Q: The target is a tetratricopeptide repeat protein from Bacteroidota: MTYTACNTSTKEVESHANTTQTESSTSNTDTQSTGSDAEIDEALANIEKGMVEGNMDLVMGGGIQKLLAVVRQDSNNVRAIYHLGLFSIESGQLEKAEKRFEKLILLQPENQEYQKTLADIREKLEKK

The starting binder is a nanobody: EVQLVESGGGLVQAGGSLRLSCVASGITDDIAFMAWYRQPPGNERDWVATIGVRRTQYADSVKGRFTVSRDNAKNTLYLQMNSLEPEDTATYYCWDLIRKIWGQGTLVTVSS

Folding the sequences together gives this model.
Amino acid sequence: MTYTACNTSTKEVESHANTTQTESSTSNTDTQSTGSDAEIDEALANIEKGMVEGNMDLVMGGGIQKLLAVVRQDSNNVRAIYHLGLFSIESGQLEKAEKRFEKLILLQPENQEYQKTLADIREKLEKK
Amino acid sequence: EVQLVESGGGLVQAGGSLRLSCVASGITDDIAFMAWYRQPPGNERDWVATIGVRRTQYADSVKGRFTVSRDNAKNTLYLQMNSLEPEDTATYYCWDLIRKIWGQGTLVTVSS
Repeated sequence: MTYTACNTSTKEVESHANTTQTESSTSNTDTQSTGSDAEIDEALANIEKGMVEGNMDLVMGGGIQKLLAVVRQDSNNVRAIYHLGLFSIESGQLEKAEKRFEKLILLQPENQEYQKTLADIREKLEKK
Repeated sequence: EVQLVESGGGLVQAGGSLRLSCVASGITDDIAFMAWYRQPPGNERDWVATIGVRRTQYADSVKGRFTVSRDNAKNTLYLQMNSLEPEDTATYYCWDLIRKIWGQGTLVTVSS
């Protein structure tokens, strides 16, 4: 029941079945998006690591480009679109951010965060 | 054509200060996501600082001594360098992360 936590146990073992077992039925439906979720998780980790270490090739290539690839394969992927939208805001690409948050609201119309974020983006665009 | 031109480099004594400028020309948008890098003689280019819309990050070796700032009205990025040390000697480059263009560099030499 050990899961490979990480650090120095690279060559050891692994023989854990972590949560694989007991919850059988509900996880099946989420499996279809698991590959995208794993790629998004990796992209987000690369963005955070690259920003902290100053490795902008990692941020852009190992992060943003991976998120873009997810959206190219699944144009309705809320997680990927959201994080691309946040990056667009931070990088000052407000027209791109607007389009991404418009899409997010179309996909999840009751999400108040997306509504507020879009309003803030539009206010900044109007000051031009 | 978009170009980045650095200036402000020169020779300075250890403990001194310099302010570098990076002027962007040929663009119509703000310079919102920019970085400074430096290349010491005979070495690879090292990251110094990144500035986005809301966040600024610094390499550990320059924290507390260097400050990056931006003046969007002039499309100019600045690097204020204080308490300079000989190991800060390098050619300093600005980098536009969105447009993926480098400036030509400005040489800073810190003598002891």

All structures and binding outcomes here are predicted rather than measured.

The first trial changes binder Arg54 to His, numbering sequentially along each chain. This CDR2 arginine makes a backbone hydrogen bond to target Glu90 and lies near the target's like-charged Lys124. What happens?

A: It scores below the starting sequence, which remains the working design. No reliable binding pose emerges, so any relief of charge repulsion apparently does not make up for losing arginine.

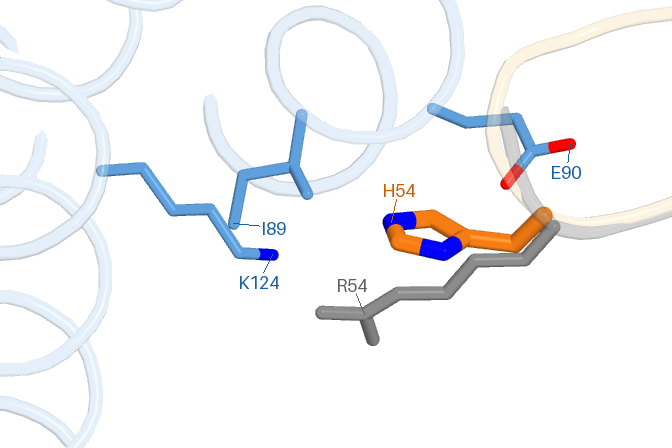
Arg54 to His is overlaid on the earlier pose, with the old side chain gray, the new one orange, and target Ile89, Glu90 and Lys124 blue. Each close-up shows one of several predicted models, with close polar atoms joined by dashes; the discussion ignores those that don't recur across predictions.

Q: What about Gly52 to Leu in CDR2, where glycine only grazes target Glu90?

A: That is a large predicted gain, and it joins the working design. Leu52 packs against target Met51 and Glu90, probably filling space that glycine leaves empty. Binder Thr50 and Arg55 also reach Met51, and binder Asp29 forms a salt bridge with target Lys128, though Arg55 loses its backbone hydrogen bond to Glu90.

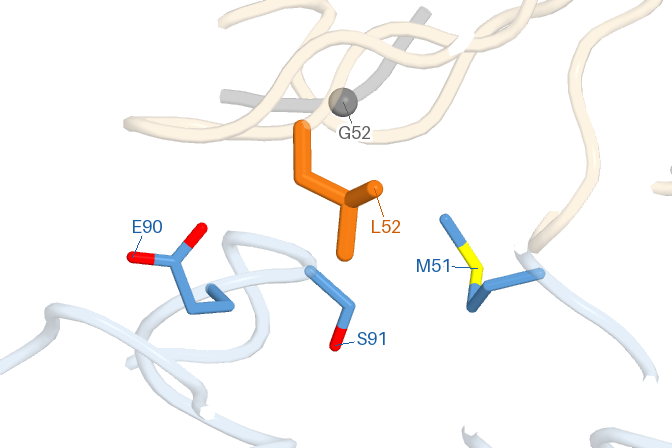
Gly52 to Leu is shown with target Met51, Glu90 and Ser91.

Q: Arg55 in CDR2 now rests on target Met51 and forms a salt bridge with target Glu48. How does Arg55 to Lys fare?

A: It is computed to be strongly unfavorable, with no dependable pose. Lysine keeps the charge, so arginine's reach or its flat, hydrogen-bonding guanidinium group may matter.

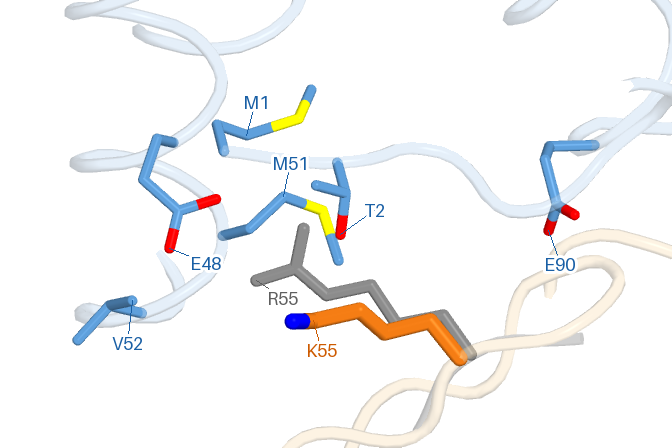
Arg55 to Lys is overlaid on the earlier pose near target Glu48, Met51 and Val52.

Q: And binder Leu52 to Arg, at the contact with target Met51 and Glu90?

A: It scores far below the working design, and the binder cannot be placed reliably. Despite the nearby glutamate, this spot seems to suit a nonpolar side chain, perhaps because burying a charge is costly.

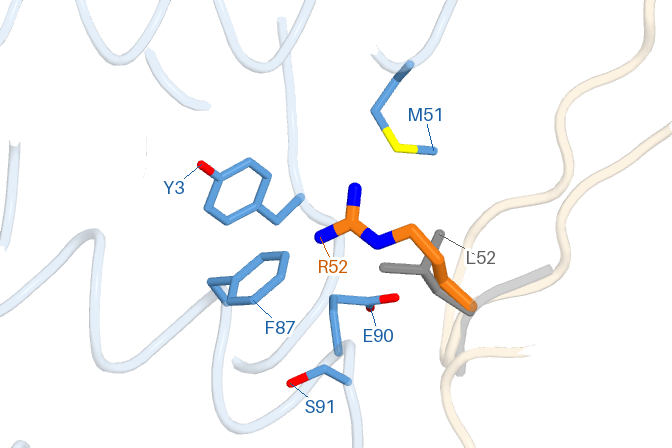
Leu52 to Arg is overlaid on the earlier pose beside target Met51, Phe87 and Glu90.

Q: The next trial combines Ala32 to Tyr, Arg54 to Phe and Arg55 to Tyr. Ala32 in CDR1 brushes target Glu90, Ser91 and Gly92, while the arginines engage target Glu90, Glu48 and Met51. What results?

A: A large predicted loss, without a convincing pose. Aromatic bulk or the missing salt bridge could be responsible, but the mutations cannot be judged separately.

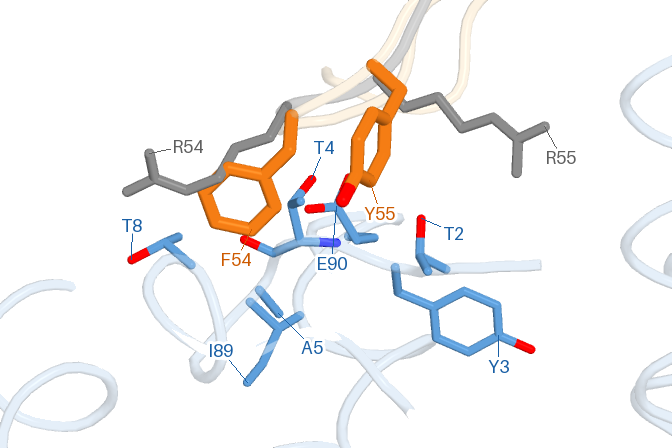
Arg55 to Tyr and Arg54 to Phe are overlaid on the earlier pose near target Tyr3, Ile89 and Glu90.

Q: What of Leu52 to Trp, Arg55 to Gln and Ile98 to Leu? Leu52 touches target Met51 and Glu90, Arg55 pairs with target Glu48, and Ile98 in CDR3 lies against target Ser91 and Gln93.

A: The set is predicted to be very damaging, and no clear binding arrangement appears. Tryptophan may be too large, and glutamine cannot form a salt bridge, though neither effect is isolated.

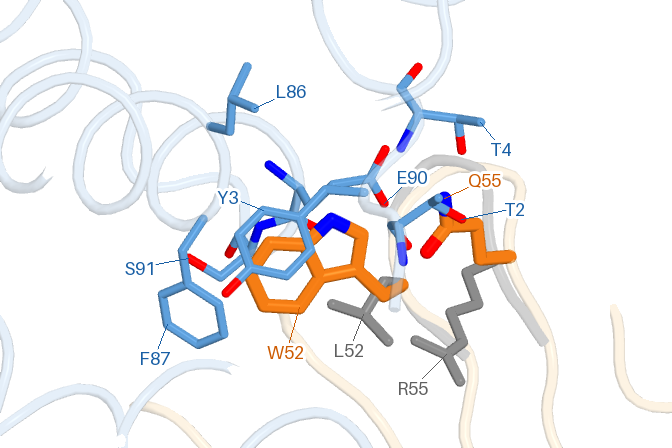
Leu52 to Trp and Arg55 to Gln are overlaid on the earlier pose near target Tyr3, Phe87 and Glu90.

Q: Binder Arg54 to Glu reverses the charge near target Lys124, at the residue bonded to target Glu90. How does that score?

A: Far below the working design, with the pose uncertain. Charge matching would suggest the opposite, and the contacts do not explain the preference for arginine.

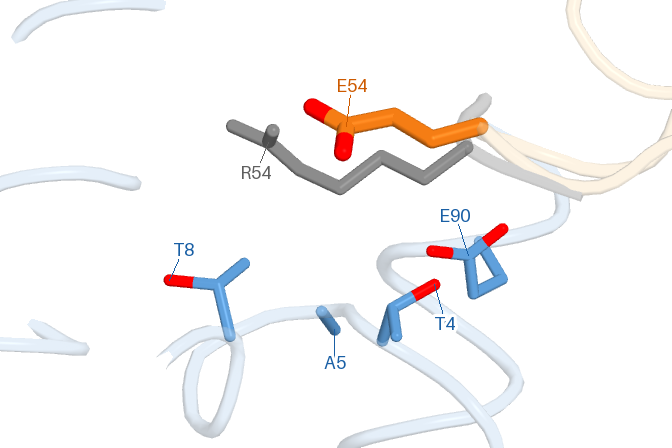
Arg54 to Glu is overlaid on the earlier pose with target Thr4, Ala5, Thr8 and Glu90.

Q: Consider Asp29 to Ala in CDR1, with Val53 to Gly and Gln57 to Asn in CDR2. Asp29 pairs with target Lys128, Val53 has packing and backbone hydrogen bonds with target Glu90, and Gln57 touches target Met51 and Val52.

A: Together they are computed to be highly unfavorable. The pose shifts: Ala29 hardly reaches Lys128, Gly53 has no stable contact, and Asn57 meets target Gly54. Binder Ala32 and Phe33 gain packing, but framework Trp47 leaves target Glu53 and Gly54, and binder Thr50 leaves Met51. Losing several anchors at once probably outweighs the additions.

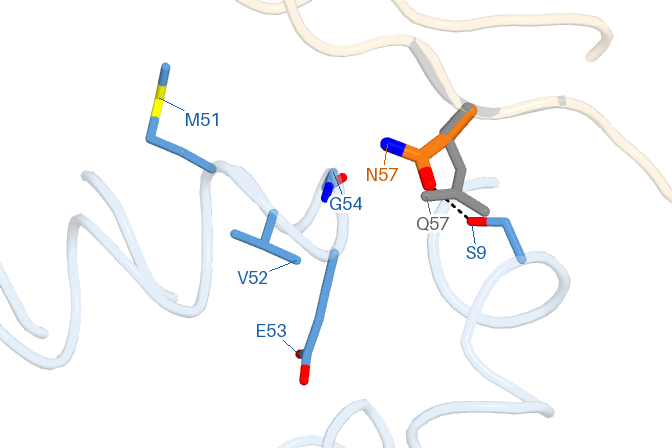
Gln57 to Asn appears near target Met51, Val52 and Gly54, with the old binder laid onto the new pose.

Q: Phe33 in CDR1 sits against target Met56, Phe87 and Ser91. What does Phe33 to Ile do?

A: It brings a large predicted loss and no trustworthy pose. Being hydrophobic seems insufficient here, as a branched side chain probably cannot cover the same surface as the ring.

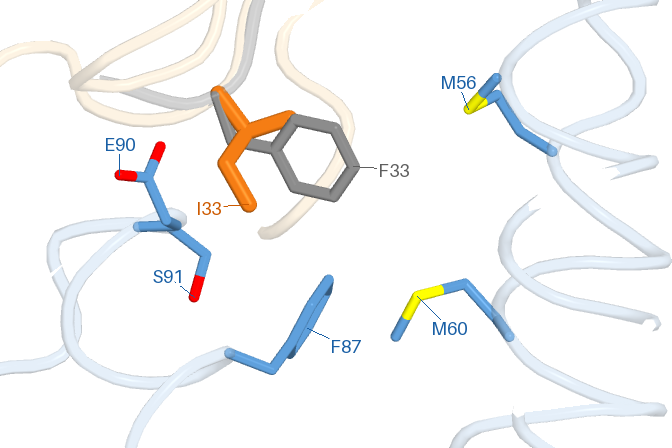
Phe33 to Ile is overlaid on the earlier pose with target Met56, Phe87 and Ser91.

Q: How about Ala32 to Glu, Arg55 to Leu and Ile98 to Asn? On the target, Ala32 skims Glu90 through Gly92, Arg55 engages Glu48 and Met51, and Ile98 meets Ser91 and Gln93.

A: The variant scores far below the working design and binds in a different modelled pose. Glu32 hydrogen-bonds to target Ser88 and pairs with target Arg100, Asn98 contacts target Leu68 and Arg72, and Leu55 finds no steady partner. These new contacts apparently cannot replace the original ones.

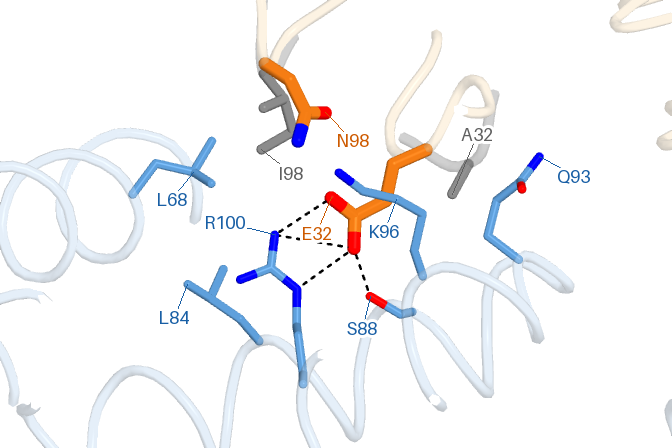
Ala32 to Glu and Ile98 to Asn appear with target Leu68, Ser88 and Arg100, with the old binder laid onto the new pose.

Q: And Ala32 to Tyr, Thr50 to Val and Arg54 to Asn? Ala32 lightly touches the target around Ser91, Thr50 in CDR2 contacts target Met51, and Arg54 bonds to target Glu90.

A: This is predicted to be severely damaging, leaving no reliable pose. Tyr32 and replacements of Arg54 both feature in earlier losses, so the trial says little about Val50 itself.

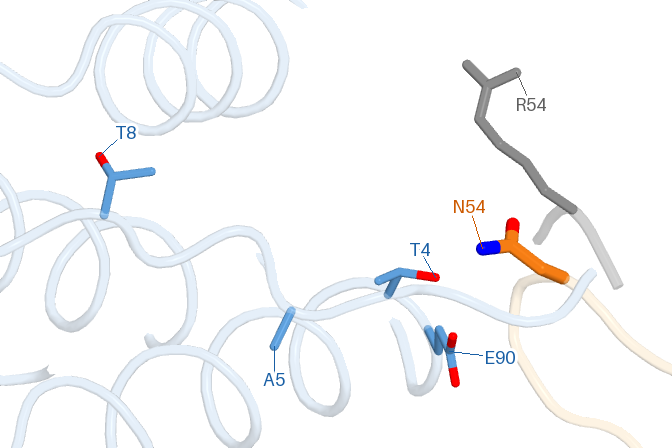
Arg54 to Asn is shown with target Thr4, Ala5, Thr8 and Glu90.

Q: Next come Asp29 to Asn, Phe33 to Leu and, in CDR3, Leu97 to Phe. Asp29 pairs with target Lys128, Phe33 covers target Met56, Phe87 and Ser91, and Leu97 also touches Met56.

A: The predicted loss is large, and the binder's placement is unresolved. Moving the ring from position 33 to 97 may spoil the fit around Met56, although the lost charge could contribute.

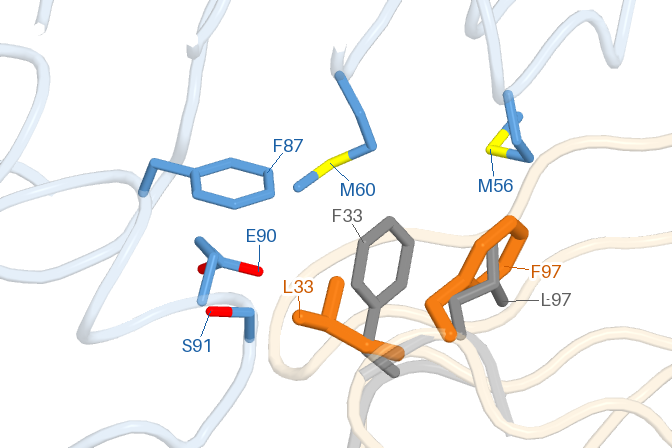
Phe33 to Leu and Leu97 to Phe are overlaid on the earlier pose near target Met56, Met60 and Phe87.

Q: What about binder Leu97 to Val alone, at that contact with target Met56?

A: It is computed to be favorable and is carried forward. Val97 touches both Met56 and Met60 of the target, while binder Ala32 settles against target Ser91 and binder Ile98 reaches target Phe87. The shorter side chain may let the surfaces sit closer.

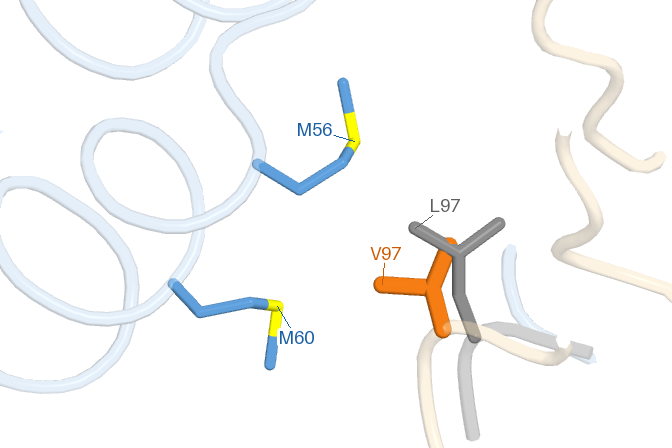
Leu97 to Val is shown with target Met56 and Met60.

Q: Now take Asp30 to Asn, Ala32 to Asn and Val53 to Gly. Asp30 in CDR1 has no lasting target contact, Ala32 rests on target Ser91, and Val53 holds target Glu90.

A: They score far below the new working design. In a shifted pose, Asn30 hydrogen-bonds to target Gly92 and Lys128, and Asn32 to the Glu90 backbone. However, Gly53 disengages, and binder Trp47 and Thr50 lose packing. CDR1 seems to gain its contacts at the expense of the rest.

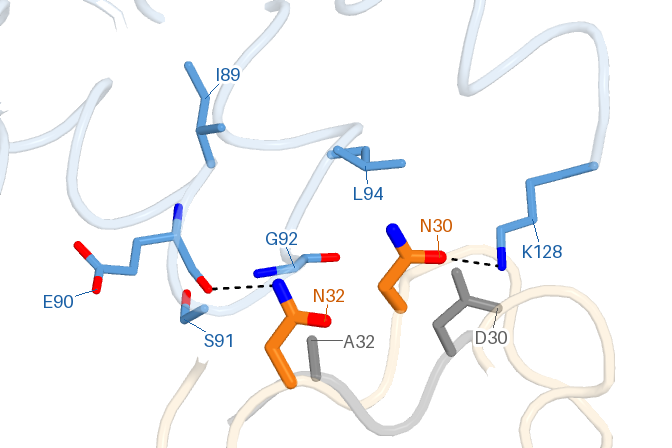
Ala32 to Asn and Asp30 to Asn are shown with target Glu90, Gly92 and Lys128.

Q: Binder Ile98 contacts target Phe87, Ser91 and Gln93. What does Ile98 to Leu do by itself?

A: It is predicted to be tolerated, scoring about the same, and the working design keeps isoleucine. Leu98 touches target Met60 and Gln93 while binder Val97 loses Met60, which looks like an even trade.

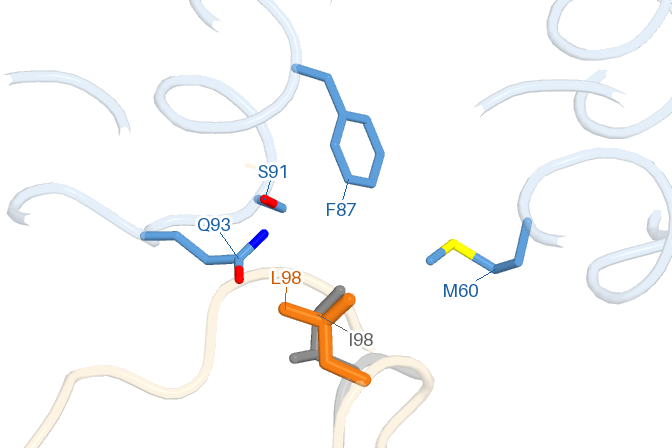
Ile98 to Leu is shown with target Met60, Phe87, Ser91 and Gln93.

Q: Suppose Ile98 to Leu comes with Val53 to Gly and Gln57 to Thr. Ile98 has those same partners, Val53 packs and bonds with target Glu90, and Gln57 lies on target Met51 and Val52.

A: The combination is predicted to be advantageous, and all three enter the working design. Gly53 keeps the backbone-to-backbone bond with Glu90, Thr57 packs against Met51 and hydrogen-bonds to its backbone, and Leu98 touches target Met60, Phe87 and Gln93. Binder Phe33 adds target Val59, and binder Leu52 adds target Phe87 and Ser91. Binder Arg54 loses both its Glu90 bond and its closeness to target Lys124.

Threonine's new bond may help seat CDR2, but no single mutation can take the credit. Gly53 also occurs in two losing sets, so its value may depend on its companions.

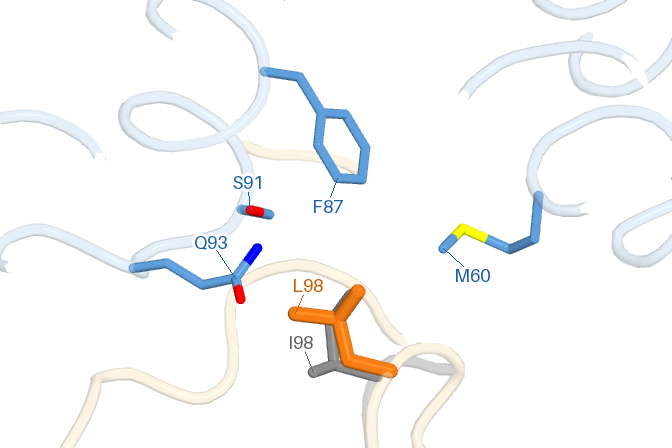
Ile98 to Leu is drawn among target Met60, Phe87, Ser91 and Gln93.

Q: What follows from Ala32 to Asp, Leu52 to Asp and Arg55 to Asn? On the target, Ala32 touches Ser91, Leu52 touches Met51, Phe87, Glu90 and Ser91, and Arg55 engages Glu48 and Met51.

A: A large predicted loss, with no credible pose. The set removes a nonpolar side chain and a salt bridge while putting negative charge near Glu90, any of which could hurt.

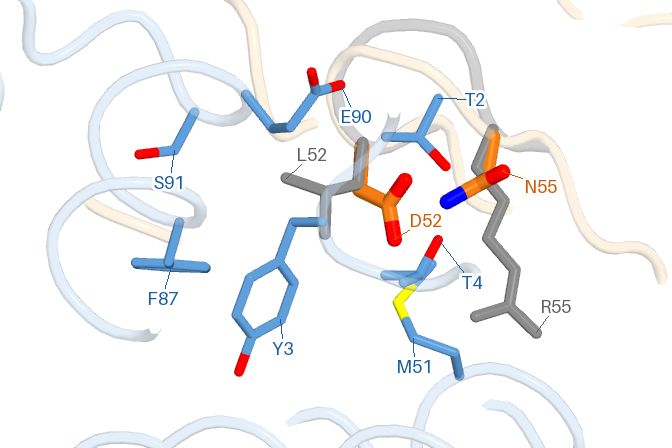
Leu52 to Asp and Arg55 to Asn are overlaid on the earlier pose near target Met51, Phe87 and Glu90.

Q: And binder Ala32 to Ser alone, against target Ser91?

A: It scores about level with the working design and is not adopted. Ser32 keeps the same contact, suggesting that the hydroxyl fits but adds little.

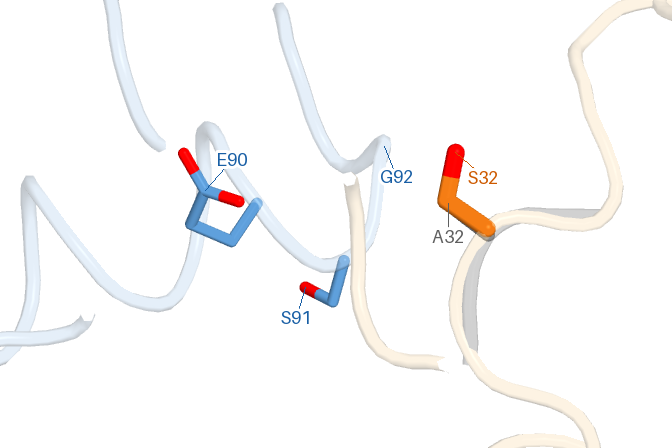
Ala32 to Ser is shown with target Glu90, Ser91 and Gly92.

Q: Binder Phe33 now spans target Met51, Met56, Val59, Phe87 and Ser91. How does Phe33 to Thr fare?

A: It is computed to be strongly unfavorable. Thr33 only brushes target Met56, Val59 and Met60, and the pose shifts. Binder Asp30 gains a salt bridge with target Arg100, but binder Ala32 and Leu52 both leave Ser91. Threonine is probably too small and polar to stand in for the ring.

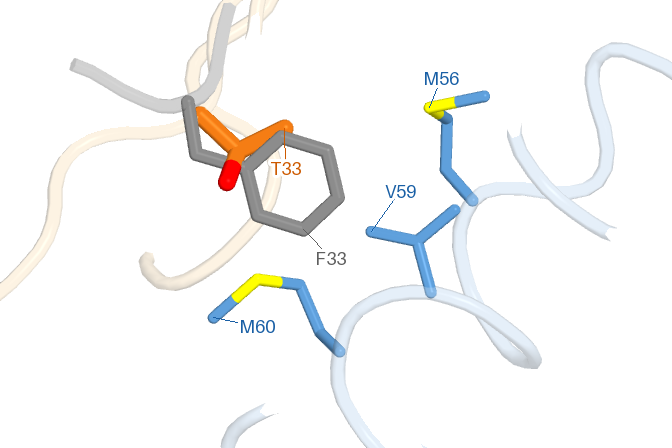
Phe33 to Thr appears with target Met56, Val59 and Met60, with the old binder laid onto the new pose.

Q: Which design is best overall?

A: The one carrying Gly52 to Leu, Val53 to Gly, Gln57 to Thr, Leu97 to Val and Ile98 to Leu. It scores far above the start, and its interface is predicted with confidence. Its sequence is: EVQLVESGGGLVQAGGSLRLSCVASGITDDIAFMAWYRQPPGNERDWVATILGRRTTYADSVKGRFTVSRDNAKNTLYLQMNSLEPEDTATYYCWDVLRKIWGQGTLVTVSS

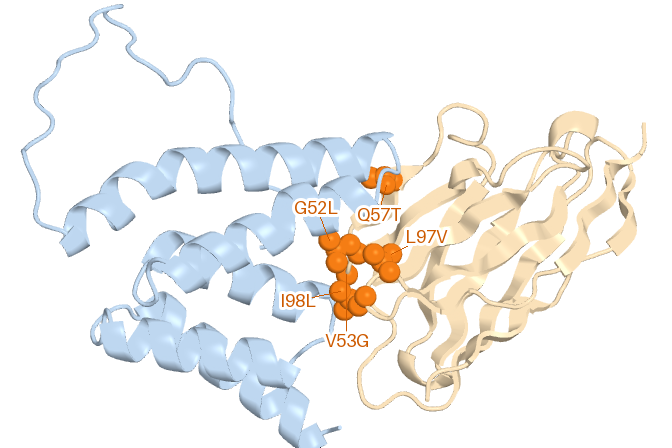
The whole final complex has the target in pale blue and the binder in pale orange, with side chains that differ from the start as orange spheres.

Q: What does this target want from a binder?

A: The predictions favor well-fitted nonpolar side chains over the target's Met51, Met56, Val59, Met60 and Phe87. On the binder, that means phenylalanine at 33, leucine at 52, the compact valine at 97, and leucine or isoleucine at 98. Beside them, a small alanine or serine suits position 32, and framework Trp47 rests on target Glu53 and Gly54.

Polar anchors complete the favored interface: binder Arg55 pairs with target Glu48, the backbone at binder position 53 bonds to target Glu90, and binder Thr57, seen only in a combination, bonds to the backbone of target Met51. Keeping binder Arg54 is also favored, although the contacts do not show why.

The predictions argue against removing the ring at 33, placing a charge at 52, or replacing Arg55, even with lysine. Larger residues at 32, 52 and 97 also warrant caution, though that evidence comes mostly from combined mutations. So do new contacts that come with a displaced pose, since every such variant here scores far below its working design.